How does a binder grip a surface that is both greasy and charged? The site considered here, on TolA from Spongiibacteraceae, is made of helices that display leucines and a tyrosine among glutamates and glutamines. Covering the nonpolar side chains means crowding their polar neighbours, which need either water or a new partner.

The target sequence: MVKPKPEVKPKPAPKPKPKPKGPTAEELRQKKAAEKAAEEAKQRALQEQIRKQQQEELAAALASEDAALEEAELVSSYEQLIAQLVTNNWSRPPSARNGMSVTVAIRTLPTGEIISASVVKGSGNEAFDQSALRAVKGLGEIAELGELAQQNRAAYERKFRHFQFKFEPTDLRR

The starting binder, a nanobody: EVQLVESGGGVVQPGGSLRLSCVASRITYDLPLMAWYRQTPGNQRDWLATITLRGVATYADSVKGRFTVSRDNAKNTVYLQMNSLRPEDTALYYCRDLINNYWGQGTLVTVSS

This is the structural model for those sequences.
Amino acid sequence: MVKPKPEVKPKPAPKPKPKPKGPTAEELRQKKAAEKAAEEAKQRALQEQIRKQQQEELAAALASEDAALEEAELVSSYEQLIAQLVTNNWSRPPSARNGMSVTVAIRTLPTGEIISASVVKGSGNEAFDQSALRAVKGLGEIAELGELAQQNRAAYERKFRHFQFKFEPTDLRR
Amino acid sequence: EVQLVESGGGVVQPGGSLRLSCVASRITYDLPLMAWYRQTPGNQRDWLATITLRGVATYADSVKGRFTVSRDNAKNTVYLQMNSLRPEDTALYYCRDLINNYWGQGTLVTVSS
Repeated sequence: MVKPKPEVKPKPAPKPKPKPKGPTAEELRQKKAAEKAAEEAKQRALQEQIRKQQQEELAAALASEDAALEEAELVSSYEQLIAQLVTNNWSRPPSARNGMSVTVAIRTLPTGEIISASVVKGSGNEAFDQSALRAVKGLGEIAELGELAQQNRAAYERKFRHFQFKFEPTDLRR
Repeated sequence: EVQLVESGGGVVQPGGSLRLSCVASRITYDLPLMAWYRQTPGNQRDWLATITLRGVATYADSVKGRFTVSRDNAKNTVYLQMNSLRPEDTALYYCRDLINNYWGQGTLVTVSS
């Protein structure tokens, strides 16, 4: 018998599977609204990050300016002190006149010891310049720089390990 | 924390004298380089005088000869003796630890007739 005996029941036609539906019109609107809200939130977050960075940069610039002013006041106070110490140790040469000035480069140790001094800008009068060098070297030390190094080593290292000092005596009429 | 307190301010007539004090409390070290400043409304603080631990003093030209800074290290105190006061000396007066950058709150000096 070539005719098959169909013992196998025909499979029922498979029910059409529900197609995966694409999003509904409402689901598309909600997805677009969520994407727009997410993009707006990213933009707001970026703007806030930029604003915060700008505030931090301004605050850092103001703090740096304040620190620089404070350090300049400290330096000026020590320069005035050093000028007084040098003047008190100065043997005035006969050729000294008001308006003469000499700038001296000074190197120190954290103890306040002066290890070198040299003229970097002369007055045009060698006797005056040499008298200023002798007054600086003759101090041997500036004890107040040693105190600074003990209490604020960083300020000492930045400003007084190696510095220039202008000697300009102004009260030569007595 | 170090605390600087000024005192001795008040009202005086021109030509009068005042002595200001600056006392440090809670300090664990000798008073270092100390300074006096003053401030009028709308202006920056003006430096007046500086004194070292060893007592070496320097002065602004505007007060040299009239003001004298001194210190008593046993009391952690710095003084400003002000003589021959002028109306222009009317200001809030501050002391300062120049090394550690501490300020007092100030004491008011008024010079007026």

All structures and outcomes here come from computation, and none has been measured. Residues are numbered sequentially along each chain, not by an antibody scheme.

At the start, the binder's L33, in the CDR1 loop, rests on target Y78, while CDR2 lies across target L81, Q84, E144 and E147. CDR3 reaches target E70, E73, L148 and Q151. Each variant is built on the current lead, the best design so far, and compared with it.

What happens with T50R in CDR2 and I99L in CDR3?

Result: The pair is predicted to be damaging, and the starting design stays. Binder T50 originally grazes target S77, and I99 sits against target L148 and Q151. The variant cannot be placed reliably, so its contacts are unknown. A long arginine may not fit where threonine does, but the two mutations cannot be judged separately.

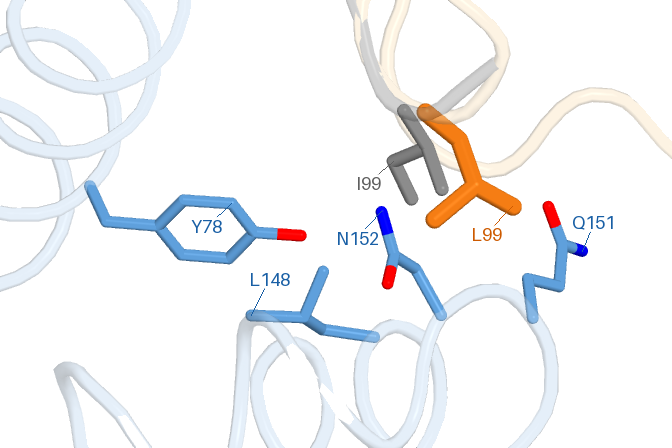
I99L laid onto the earlier design's pose, with the old side chain gray, the new one orange, and target Y78, L148, Q151 and N152 blue. Throughout, dashed lines are the polar contacts of just the one model drawn; the discussion ignores those that don't recur across predictions.

What about Y29F, which removes a hydroxyl from CDR1?

Result: This variant is predicted to bind far more tightly and becomes the current lead. The tyrosine only brushes target Q151, and the phenylalanine has no lasting target contact. Elsewhere, binder P32 settles against target E147 and binder N100 gains a hydrogen bond to Q151. The benefit may therefore be indirect, arising from how the loops sit.

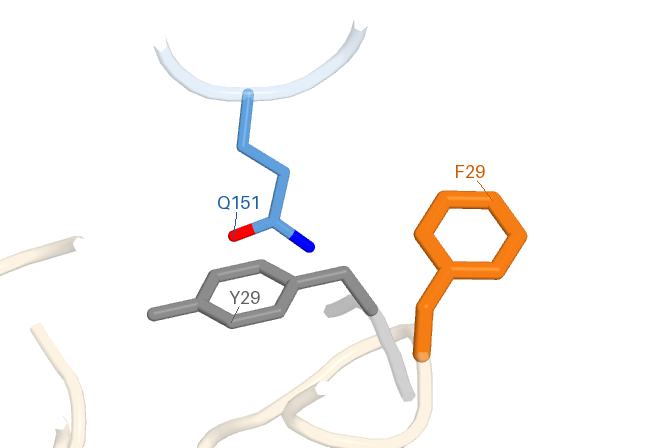
Y29F, shown with target Q151.

How does T28I, next door in CDR1, fare?

Result: It is inferior by the score and is dropped. Neither threonine nor isoleucine touches the target consistently, yet the binder adopts a different pose. The contacts do not explain why.

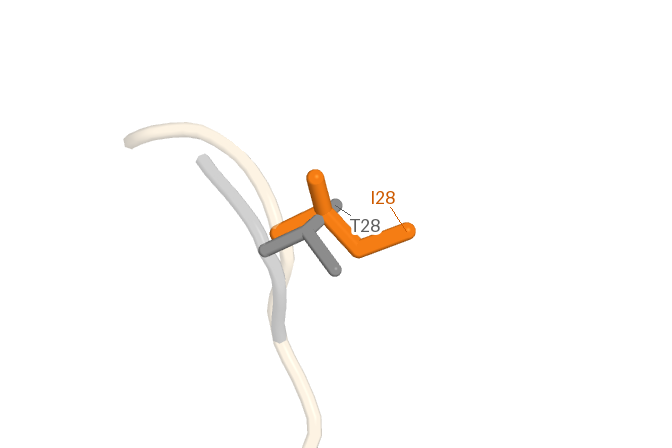
T28I, with the old binder laid onto the new pose and no target residue near enough to draw.

What does an aromatic ring do in CDR3, as N101Y?

Result: The mutation is predicted to be tolerated, with no clear gain, and is not kept. The asparagine lies against target E70 and hydrogen bonds to it. Tyrosine still touches E70, reaches target L74 and hydrogen bonds to target N152, as does the backbone of binder I99. Meanwhile binder V56 loses contact with target L81, so gains and losses may cancel.

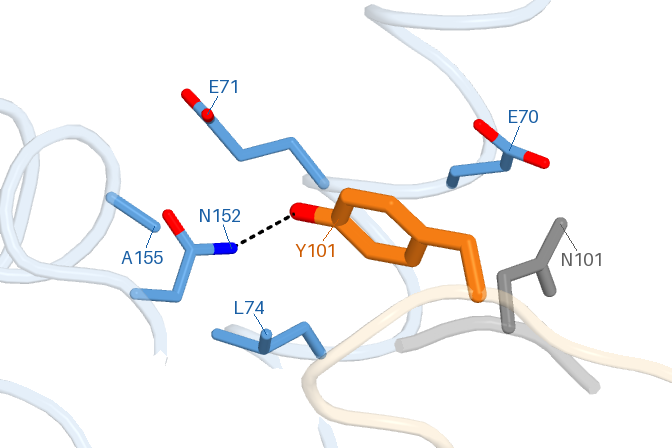
N101Y among target E70, E71, L74, N152 and A155.

What if two CDR2 threonines change together, as T52I and T58S?

Result: Binding is predicted to be much weaker, and the current lead stands. Beforehand, binder T52 nestles against target L81 and E144, and T58 meets target Q80. Afterwards, no dependable pose emerges. Isoleucine replaces a hydroxyl with nonpolar bulk beside a carboxylate, and serine gives up a methyl group. Either could contribute.

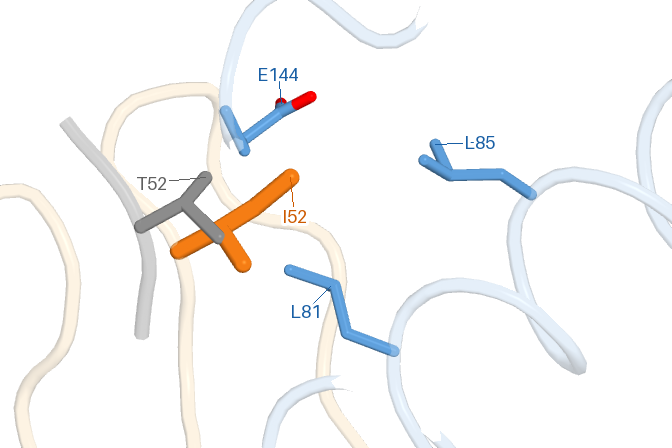
T52I beside target L81, L85 and E144.

And T58M on its own?

Result: Methionine is predicted to be advantageous, and it joins Y29F in the current lead. Where threonine touches target Q80, methionine covers both Q80 and L81. Its long, flexible, nonpolar side chain probably helps by extending the binder's hold on that leucine.

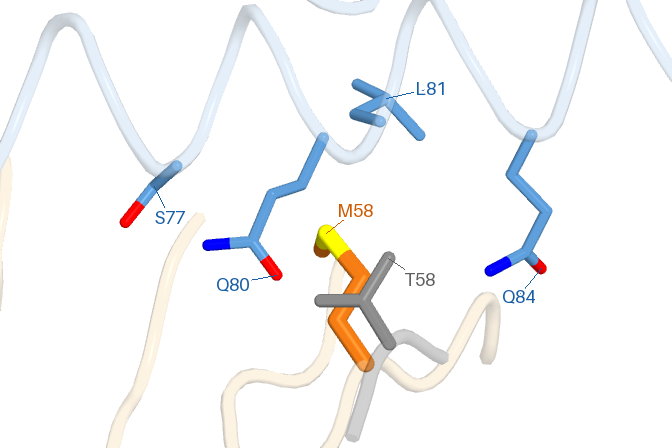
T58M with target S77, Q80, L81 and Q84.

Does it matter which positive residue CDR3 carries, as in R96K?

Result: The swap is predicted to be harmless but no improvement, so arginine stays. Both side chains form a salt bridge with target E73, which suggests that the charge matters more than the shape of the group carrying it.

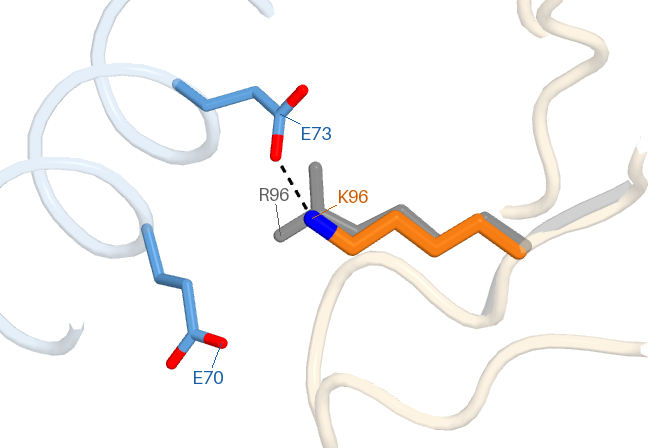
R96K near target E70 and E73.

What comes of pairing P32I in CDR1 with L53K in CDR2?

Result: The pair is superior by the score, and both mutations enter the current lead. Isoleucine touches target E147 and Q151, just as proline does. Leucine scarcely reaches E147, whereas lysine lies against it, bringing positive charge to an acidic patch, though no salt bridge is seen.

Elsewhere, binder T52 gains a hydrogen bond to target E144, and binder I99 meets target Y78. Binder R54 loses a salt bridge to E147, and N100 its hydrogen bond to Q151. This variant alone cannot show which mutation is responsible.

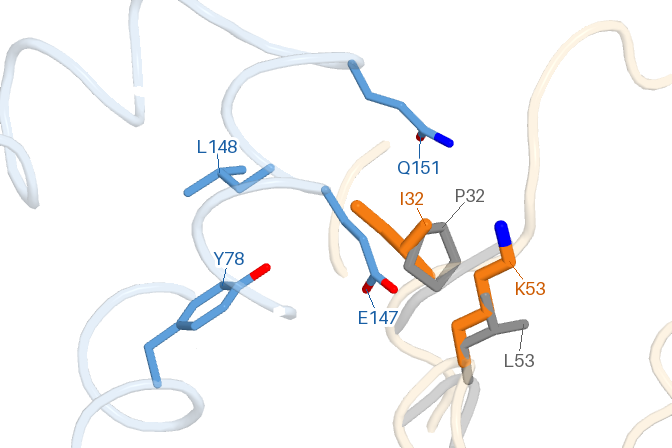
P32I and L53K with target Y78, E147, L148 and Q151.

What happens when I32P restores the proline?

Result: Predicted binding is about the same, and the current lead keeps isoleucine. Either residue contacts target E147 and Q151. Binder N100 regains its bond to Q151, while binder I99 leaves target Y78. Since undoing P32I costs so little, L53K is the likely source of the preceding gain.

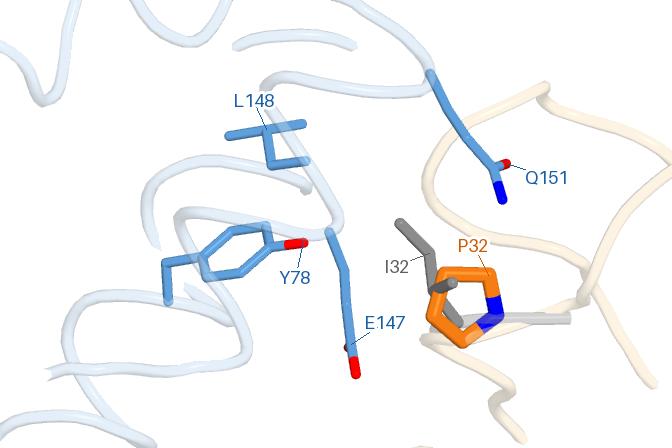
I32P with target Y78, E147, L148 and Q151.

How does a small polar residue fare in CDR2, as M58S?

Result: It is predicted to be harmful, so methionine remains. The contacts with target Q80 and L81 disappear, and the binder takes a different pose in which the serine meets target Q151. This fits the idea that methionine's nonpolar reach helps anchor the loop.

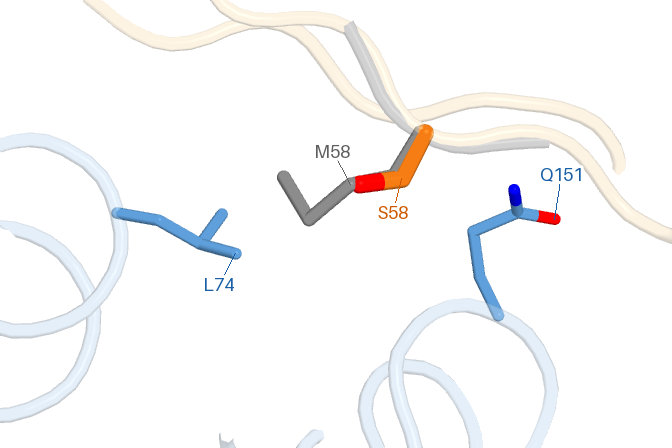
M58S with target L74 and Q151, the old binder laid onto the new pose.

What about R54L, which trades a CDR2 charge for a hydrocarbon?

Result: The variant is predicted to bind more weakly and is set aside. In the current lead, binder R54 forms a salt bridge with target E144. Leucine still touches that glutamate but cannot balance its charge, a plausible cause of the decline. Binder T52 also loses its hydrogen bond to E144, and framework residue W47 parts from target Q80.

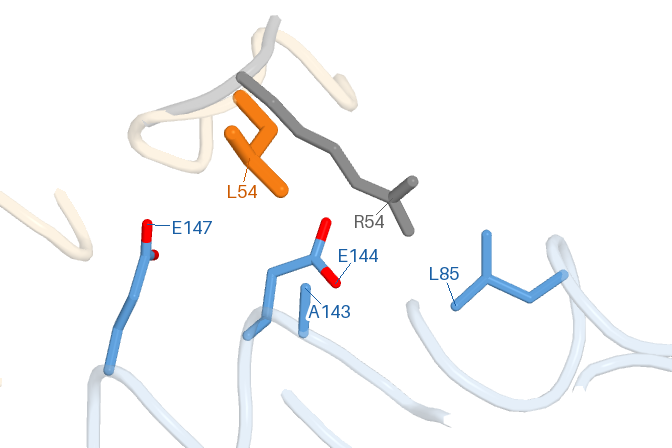
R54L beside target L85, A143, E144 and E147.

What does N101K do, placing a CDR3 lysine near target E70?

Result: The change is predicted to be neutral and is not carried forward. Like asparagine, lysine rests against E70, but it hydrogen bonds to the backbone and forms no salt bridge. Binder Y37 and L98 pick up contacts with target E73, and binder N100 bonds to target Q151. Extra contacts evidently need not improve a prediction.

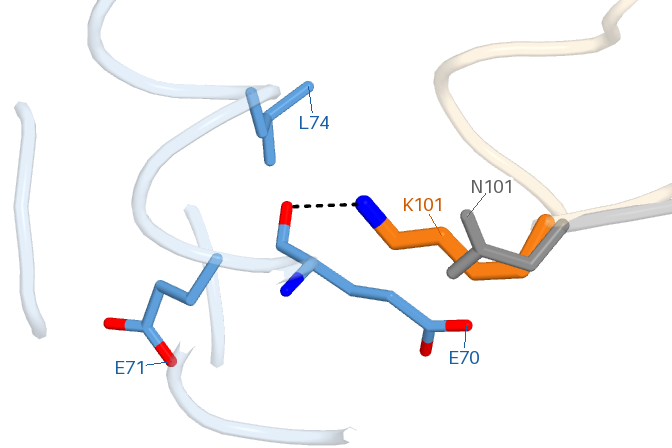
N101K with target E70, E71 and L74.

What if I99V shortens a CDR3 side chain by one carbon?

Result: Valine is predicted to be tolerated, about level with isoleucine, which stays. The contact moves from target Y78 to target L148, and binder N100 gains its bond to Q151. One nonpolar contact seems to substitute for another.

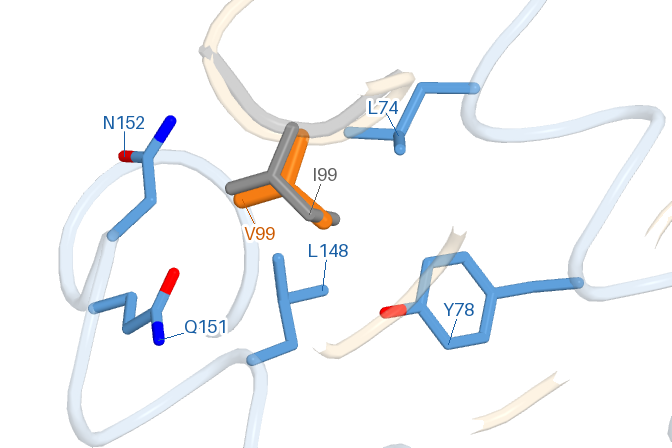
I99V among target L74, Y78, L148, Q151 and N152.

How do D30E in CDR1 and R54S in CDR2 work together?

Result: The combination is inferior by the score, and neither mutation is kept. Binder position 30 holds its backbone hydrogen bond to target Q151 with either side chain. Serine, however, only skims target E144, so the salt bridge goes. Binder T52 loses its bond to E144 too, and I99 its contact with target Y78. The resemblance to R54L points toward the missing arginine, though D30E may contribute.

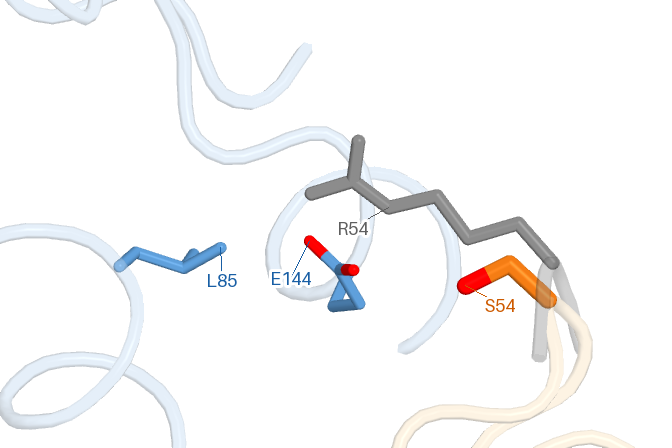
R54S near target L85 and E144.

What does T52H do, putting a ring into CDR2?

Result: It is predicted to be severely damaging, and threonine stays. Histidine still touches target L81 and E144 but lacks threonine's hydrogen bond to E144, and the pose shifts. Binder W47 and K53 come away from target Q80 and E147, and the backbone of binder A57 loses its bond to target Q84.

New contacts link binder Y37 to target E73 and binder M58 to target S77, and R54 forms a salt bridge with E147, but they do not compensate. The ring is probably too bulky for this spot.

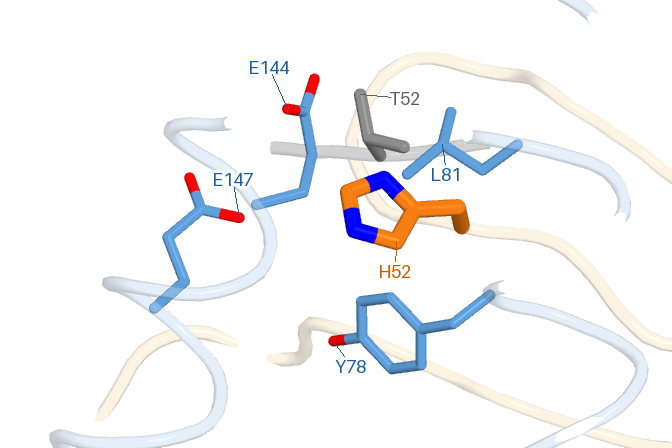
T52H with target Y78, L81, E144 and E147.

The best design overall carries Y29F, P32I, L53K and T58M. It is predicted to bind far more tightly than the start, with a confidently modelled interface.

Its sequence: EVQLVESGGGVVQPGGSLRLSCVASRITFDLILMAWYRQTPGNQRDWLATITKRGVAMYADSVKGRFTVSRDNAKNTVYLQMNSLRPEDTALYYCRDLINNYWGQGTLVTVSS

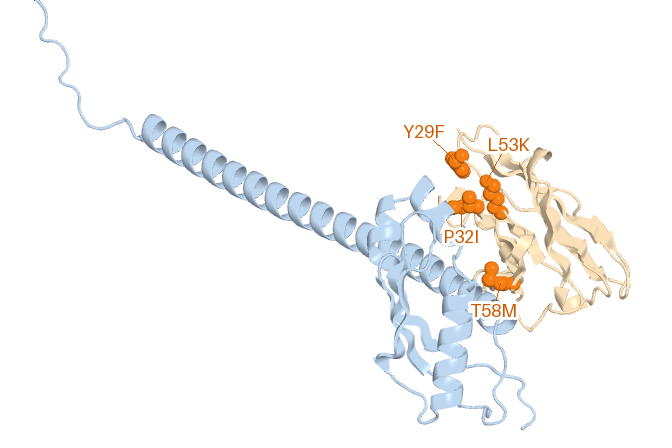
The final complex, with the target pale blue, the binder pale orange and the side chains that differ from the start as orange spheres.

So what does this target want? The predictions favor a CDR2 that matches its mixed chemistry. That means a small, hydroxyl-bearing T52 against target L81 and E144, positive K53 and R54 beside target E147 and E144, and a long nonpolar M58 over target Q80 and L81. Binder W47, V56 and the backbone of A57 complete the hold on target Q80, L81 and Q84.

In the other loops, the predictions favor phenylalanine over tyrosine at 29, despite its lack of direct contact. Nonpolar L33 and I99 cover target Y78, and either arginine or lysine at 96 pairs with target E73. Binder positions 32, 99 and 101 allow some latitude. The predictions argue against bulk at 52, removing the charge at 54, serine at 58, isoleucine at 28, and combining T50R with I99L.